The target, an Hpt domain-containing protein from Clostridium, poses a chemical problem: its largely helical site mixes nonpolar side chains with charged and polar ones. A binder has to cover the former without stranding the latter away from water or a partner.

Target sequence: MTNTIKYNLLNWGCDVETALNRFLNDETLYLECLKMLIDDETFEKLGESIRNNDISLAFDCSHTLKGVISNLEITPMLKIVIEILEPLRRGESQGLSNKYDLLIDSRDILKRIVYSK

The starting design is a 73-residue minibinder: MSEIREVRFRYVNDDGNTYEFVLVASSDSSSEEDLWDRAKEELRGNSSDPEIDPDDDSFRFFLLLLVRYLLRR

Structure prediction before any mutation:
Amino acid sequence: MTNTIKYNLLNWGCDVETALNRFLNDETLYLECLKMLIDDETFEKLGESIRNNDISLAFDCSHTLKGVISNLEITPMLKIVIEILEPLRRGESQGLSNKYDLLIDSRDILKRIVYSK
Amino acid sequence: MSEIREVRFRYVNDDGNTYEFVLVASSDSSSEEDLWDRAKEELRGNSSDPEIDPDDDSFRFFLLLLVRYLLRR
């Protein structure tokens, strides 16, 4: 992982040091995990489930994303996914499409950082 | 000679419980299925929480990452 990527993740608000500690400071492994998250189909499944008002599937998707994002310490994404997950935990589905758009915007930010030079 | 590779990952679940995985592979004798099976048994043996589901989707995500990293890096 280049110093530029690490710096940009830190500037975006990620707790990169805590995440790397979980991977025994293997920066290559951490970077591969970020790439795998960016391409994970769960983001699109979450969007579809919100559009279909499938609360059970939307909860499962957001819970999966929350578990991954929290272990990677992507704090700006974590805040958004929690705002999606907690209403779903209570069986509430109103207003989630706007929050989902914010989540996708944050994935695009992560993608731009991870694939920057 | 065969290369022995090791990866460690400290997973934190939704309740804040921490689980450390140690996966070891040989370049000429390990398969994805074998590593999956060993990871599940290691989790079961290292966990004080018998209700941890090794098939939980976020946990499975990290296991798949670690297995692929050991076999294809």
């Amino acid at each position: 992982m280049t110093n530029t990527i690490k710096y940009n993740l830190l500037n975006w608000g990620c707790d990169v040091e805590t995440a790397l500690n979980r991977f025994l400071n293997d920066e290559t492994l951490y970077l591969e995990c970020l790439k795998m998250l960016i391409d994970d189909e769960t983001f699109e499944k979450l969007g579809e489930s919100i559009r279909n008002n499938d609360i059970s599937l939307a909860f499962d998707c957001s819970h999966t994303l929350k578990g991954v994002i929290s272990n990677l310490e992507i704090t700006p994404m974590l805040k958004i996914v929690i705002e999606i997950l907690e209403p779903l935990r209570r069986g509430e589905s109103q207003g989630l499409s706007n929050k989902y758009d914010l989540l996708i915007d944050s994935r695009d930010i992560l993608k731009r950082i991870v694939y920057s030079k | 000679m065969s290369e022995i590779r090791e990866v460690r990952f400290r997973y934190v679940n939704d309740d804040g419980n921490t689980y450390e995985f140690v996966l070891v592979a040989s370049s000429d004798s390990s398969s994805e299925e074998d590593l999956w099976d060993r990871a599940k048994e290691e989790l079961r043996g290292n966990s004080s929480d018998p209700e941890i589901d090794p098939d939980d989707d976020s946990f499975r995500f990290f296991l798949l990452l670690l297995v692929r990293y050991l076999l294809r890096r």

Each mutant is compared with the parent, the best design up to that point. All structures and effects on binding come from prediction, so they are informed guesses rather than measurements.

Problem: What does V7Y, in the binder's first strand, do to the design?

Solution: The mutant underperforms badly in silico. Binder Val7 rests against target Leu29, whereas with tyrosine the complex cannot be placed reliably. The larger, hydroxyl-bearing ring may not fit where a compact hydrocarbon does.

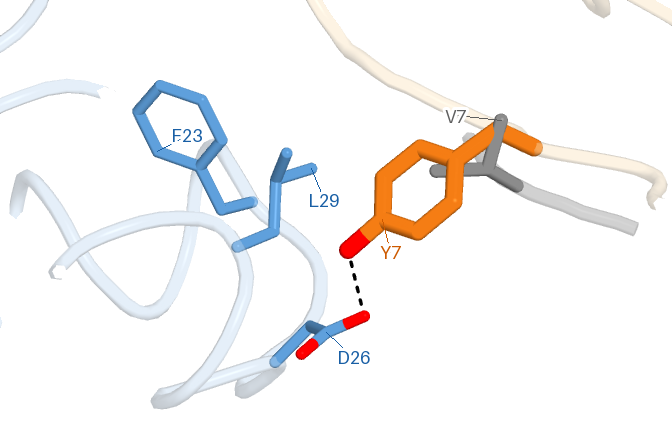
V7Y beside target Phe23, Asp26 and Leu29, with the old side chain gray, the new one orange and target residues blue. Here and below, any dashes link polar atoms that lie close in one sampled model; the text goes by what most predictions agree on, which may be fewer bonds.

Problem: How does V7I+D14R+L65G, spanning strand, loop and second helix, compare?

Solution: Predicted affinity decreases sharply, and no dependable pose emerges. Arginine puts a positive charge where binder Asp14 pairs with target Lys66. Glycine removes the side chain covering target Leu29, Glu32, Cys33 and Met36, while isoleucine enlarges the neighbor of Leu29. Any of these could contribute.

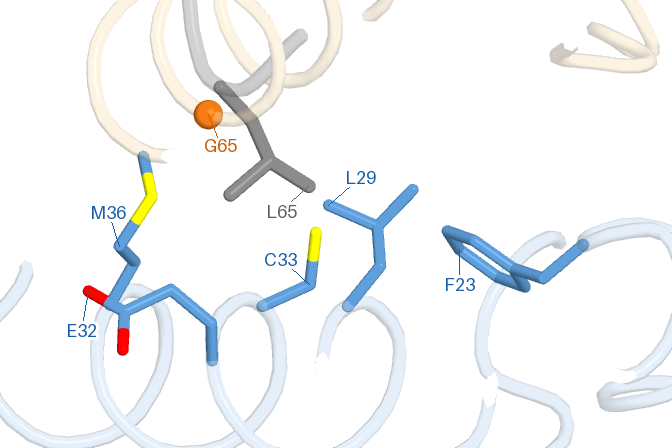
L65G with target Phe23, Leu29, Glu32, Cys33 and Met36.

Problem: What happens with the loop replacement D14T alone?

Solution: The predicted effect is strongly negative, leaving the binding mode uncertain. Neutral threonine cannot reproduce the salt bridge to target Lys66, which suggests that this parent benefits from a carboxylate here.

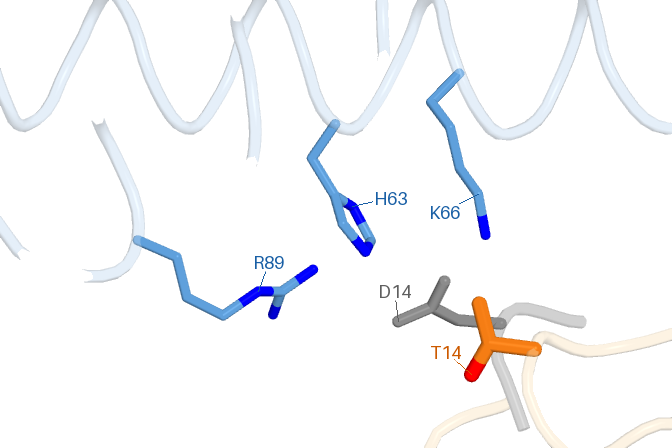
D14T, laid onto the parent's pose, with target His63, Lys66 and Arg89.

Problem: How does the strand respond to the charge reversal R8E?

Solution: It is predicted to be tolerated, with no real gain, so the parent stays. Both arginine and glutamate lie against target Leu24. That contact probably uses their hydrocarbon stems, making the terminal charge unimportant.

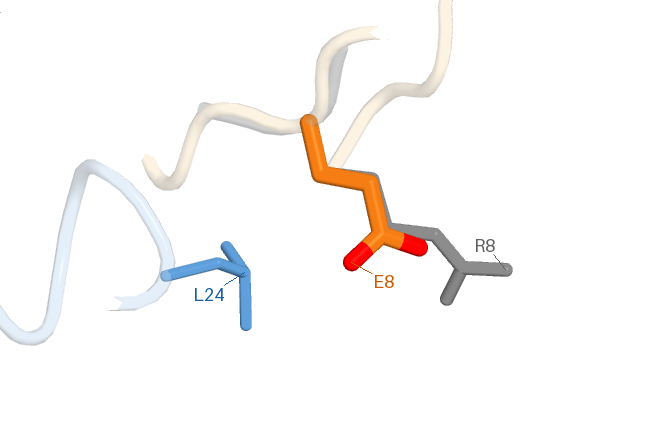
R8E next to target Leu24.

Problem: What follows from S58N+F61M+L64M, in the second helix and the loop before it?

Solution: The combination is computed to be unfavorable, and the binder shifts. Binder Phe61 spans target Cys33, Met36, Leu37, Asp40 and Val68, but Met61 reaches only Gly67. Binder residue 58 trades target Thr64 and Gly67 for a graze of Asn71, and residue 64 leaves Met36, just brushing Thr64 and Val68. Poorer coverage of the nonpolar patch is a plausible cause.

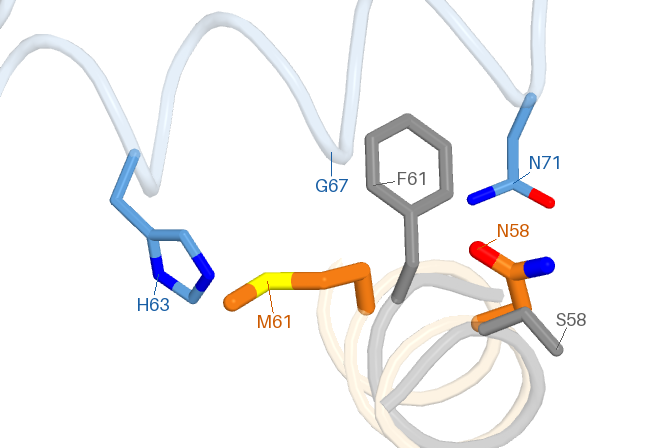
F61M and S58N, with the old binder laid onto the new pose, near target His63, Gly67 and Asn71.

Problem: What is the effect of L66A in the second helix?

Solution: The mutant outperforms in silico and becomes the parent. Binder Leu66 touches target Leu29, whereas alanine has no lasting target contact. Elsewhere, binder Arg10 gains a hydrogen bond to the backbone of target Asn21, and binder Phe9 leaves target Arg22. Perhaps the smaller side chain lets the strand settle differently.

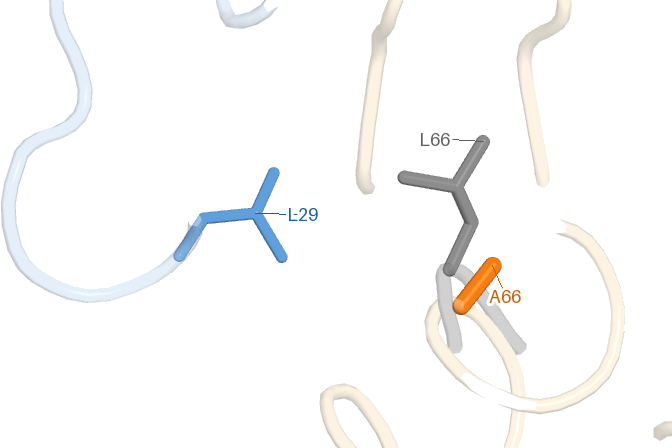
L66A near target Leu29.

Problem: With Ala66 in place, how does R8N+F61Y+L65Y fare?

Solution: It is predicted to be severely damaging, with no trustworthy arrangement of the chains. Binder positions 61 and 65 both face target Cys33 and Met36, where new hydroxyls might be buried without partners. Asparagine also shortens the stem beside target Leu24, so the tyrosines cannot be singled out.

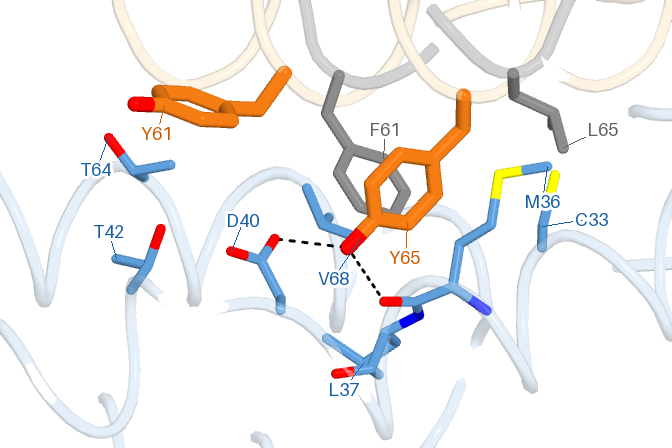
L65Y and F61Y with target Cys33, Met36, Leu37, Asp40, Thr42, Thr64 and Val68.

Problem: What does R10L+D14Q+S58N do across the strand and loops?

Solution: The mutant underperforms by a wide margin in silico and lacks a credible pose. Leucine cannot make the side-chain hydrogen bonding that binder Arg10 offers target Asn21. Glutamine removes the charge from binder residue 14, which engages target His63 and Lys66, and asparagine adds bulk beside target Thr64 and Gly67. Their separate costs are unknown.

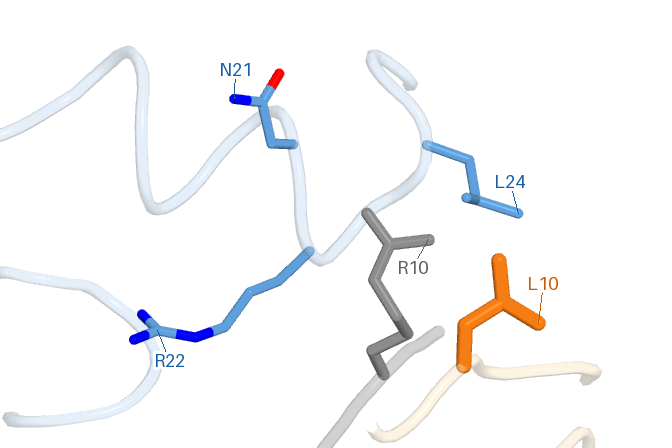
R10L with target Asn21, Arg22 and Leu24.

Problem: How does the strand take R10E on its own?

Solution: Predicted affinity decreases steeply, and the docking becomes unreliable. Binder Arg10 hydrogen-bonds to target Asn21, including its backbone, and lies along Arg22, with which it shares a backbone hydrogen bond. Glutamate might seem a match for Arg22, but its side chain is shorter and lacks donors, which may matter more.

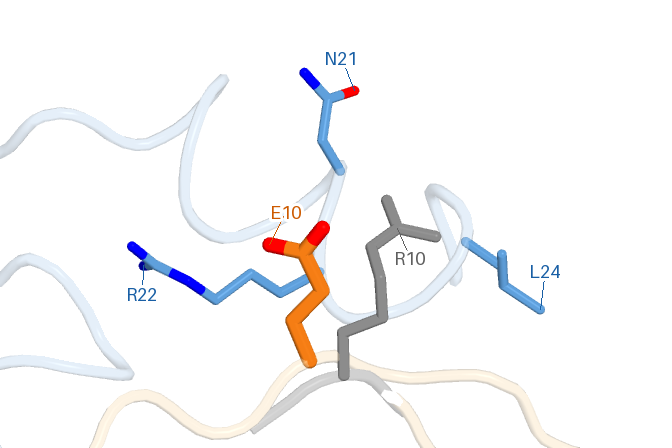
R10E with target Asn21, Arg22 and Leu24.

Problem: What results from R8A+F61V+F62I?

Solution: The set is computed to be highly unfavorable, and no clear complex forms. Alanine offers less to target Leu24. The binder also loses two rings that together cover target Phe23, Cys33, Met36, Leu37, Asp40, Val68 and Asn71. Valine and isoleucine are smaller and branch close to the backbone, so they may suit both the surface and the helix less well.

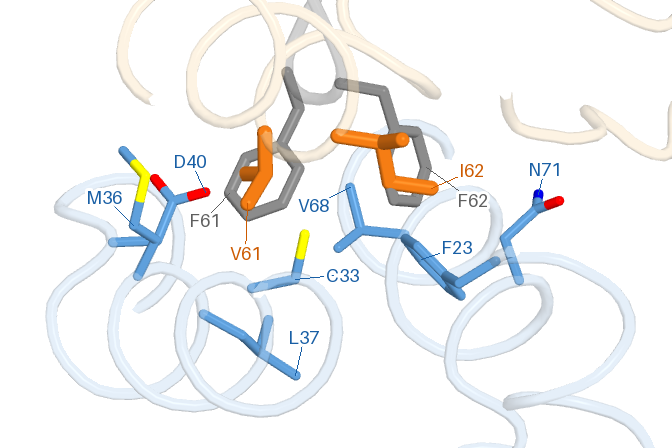
F61V and F62I with target Phe23, Cys33, Met36, Leu37, Asp40, Val68 and Asn71.

Problem: What does removing a strand hydroxyl through Y11F do?

Solution: The predicted effect is positive, and this mutant is the new parent. Binder Tyr11 leans on target Asn71, which Phe11 only skims, while binder Phe9 picks up target Leu29. Binder Val12, Asp14 and Asp57 lose their respective contacts with target Arg22, Lys66 and Thor64's side of the site. These changes do not readily explain the gain, but they show that the Lys66 salt bridge is not always required.

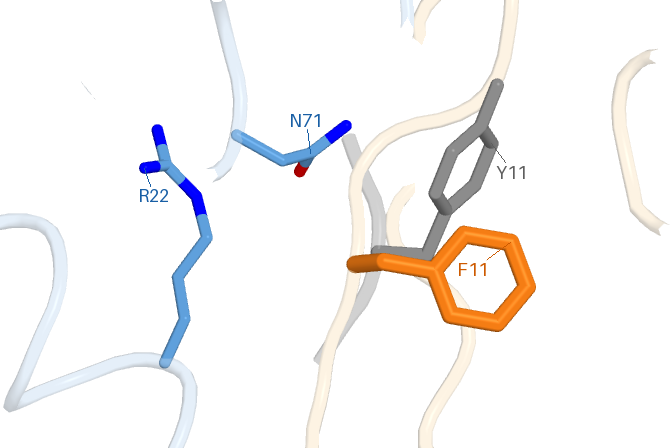
Y11F with target Arg22 and Asn71.

Problem: Starting from Ala66 and Phe11, how does R10K+F61I+F62Y perform?

Solution: It underperforms heavily in silico, with its placement unresolved. Lysine keeps the charge beside target Asn21 but lacks arginine's spread of donors. Isoleucine reshapes the contact with target Cys33, Met36, Leu37 and Val68, and tyrosine adds a hydroxyl to the ring beside target Asn71. The cause could lie with any of them.

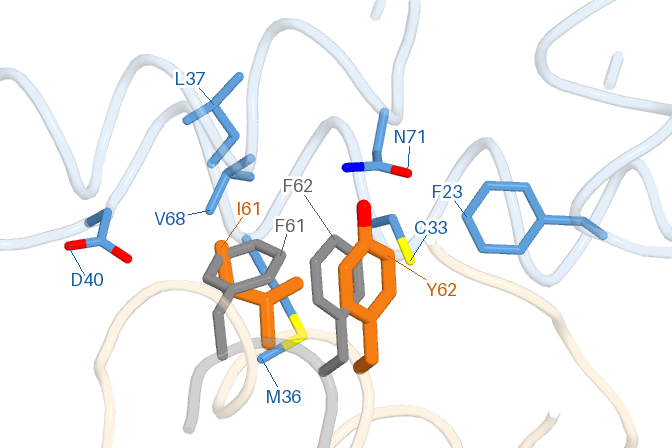
F61I and F62Y with target Phe23, Cys33, Met36, Leu37, Asp40, Val68 and Asn71.

Problem: What comes of R8L+R10Y+Y69M?

Solution: The predicted effect is markedly negative, and no pose is convincing. Binder Tyr69 hydrogen-bonds to target Asp26 and covers Thr28, Leu29 and Glu32, and methionine lacks both its ring and hydroxyl. Leucine seems compatible with target Leu24. Losing binder Arg10 is a reasonable suspect, since every mutant without it fares poorly.

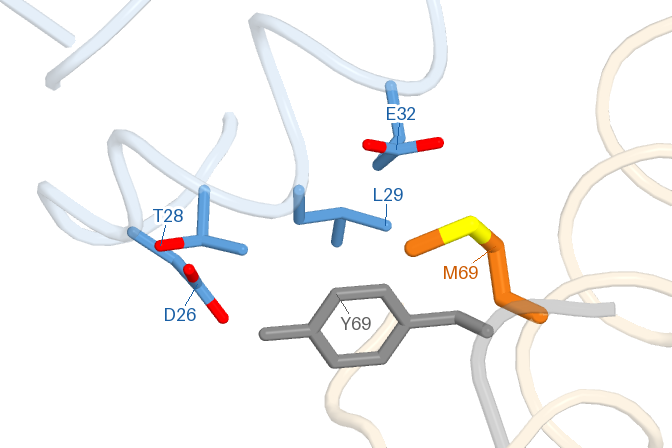
Y69M with target Asp26, Thr28, Leu29 and Glu32.

Problem: How does the second helix respond to L65K?

Solution: Predicted affinity decreases greatly, and the binder finds no well-defined position. Binder Leu65 sits against target Leu29, Cys33 and Met36. Lysine would bring a charge into this nonpolar patch, probably at a high cost in lost hydration.

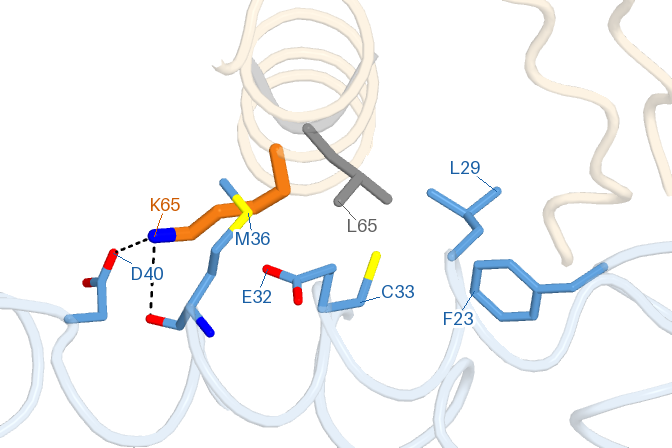
L65K with target Phe23, Leu29, Glu32, Cys33, Met36 and Asp40.

Problem: What happens when F61L+F62L+L65F rearranges that helix's side chains?

Solution: The combination is predicted to be advantageous and is carried forward. Binder Phe65 leaves target Leu29 and covers Cys33, Met36, Leu37, Asp40 and Val68, largely the former territory of binder Phe61. Binder Leu61 now meets target Asp40, Thr64 and Val68, while binder Leu62 adds target Phe23 to its Asn71 contact.

The Asp14 salt bridge to target Lys66 returns, although binder Asp57 approaches the like-charged target Asp60. Binder Leu64 loses target Met36, and binder Tyr69 its bond to target Asp26. The three side chains may fit better as a group, but none can claim the gain alone.

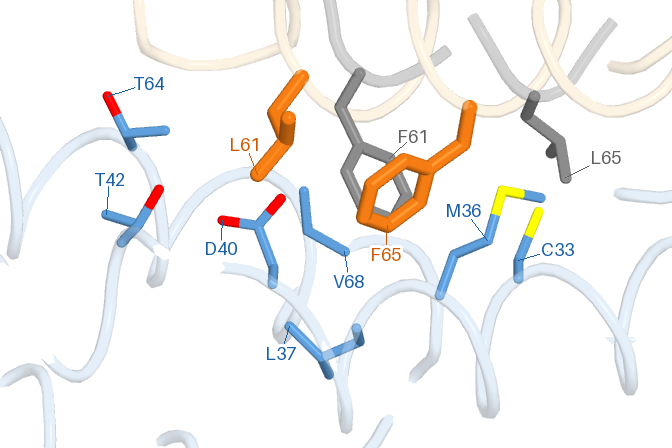
L65F and F61L with target Cys33, Met36, Leu37, Asp40, Thr42, Thr64 and Val68.

Problem: What does the loop replacement S58A do in this parent?

Solution: It is computed to be very unfavorable. Binder Ser58 only grazes target His63, Gly67 and Asn71, whereas alanine sits against Thr64 and Gly67. Binder Asp57 moves away from target Asp60, but binder Phe9 loses target Leu29 and binder Asp14 loses its packing against target His63. These mixed changes do not account for so large a drop, though the serine hydroxyl may help shape the loop.

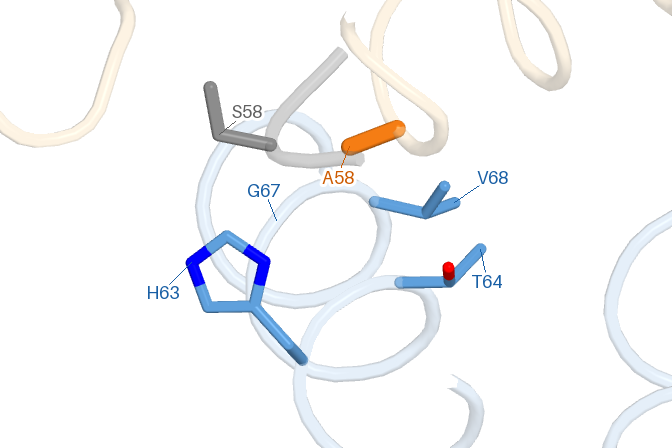
S58A with target His63, Thr64, Gly67 and Val68.

The best design carries Y11F+F61L+F62L+L65F+L66A, far outperforms the start in silico and has a confidently predicted interface: MSEIREVRFRFVNDDGNTYEFVLVASSDSSSEEDLWDRAKEELRGNSSDPEIDPDDDSFRLLLLFAVRYLLRR

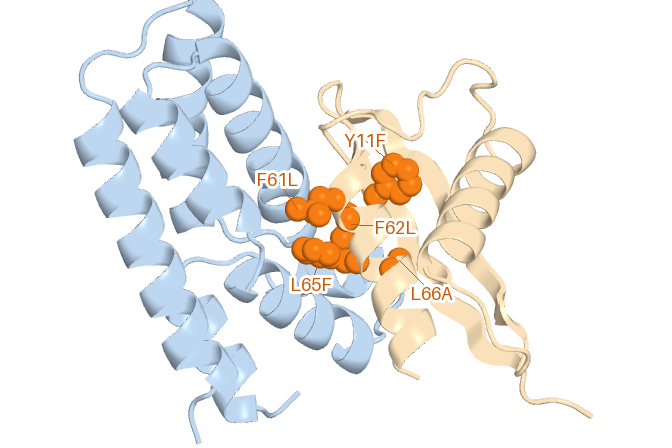
The final complex, with the target pale blue, the binder pale orange and the side chains that differ from the start as orange spheres.

The predictions favor a nonpolar helix face over target Phe23, Cys33, Met36, Leu37 and Val68, supplied by binder Leu61, Leu62 and Phe65 together, with a small alanine at 66. Further along, binder Tyr69 covers target Thr28, Leu29 and Glu32, and binder Arg72 pairs with Glu32.

On the binder's strand and loops, they favor compact Val7 beside target Leu29, Arg10 donating hydrogen bonds to target Asn21, phenylalanine at 11, Asp14 near target His63 and Lys66, and serine at 58. Binder position 8 accepts either arginine or glutamate. They argue against tyrosine at 7, glutamate at 10, threonine at 14, alanine at 58 and a positive charge at 65.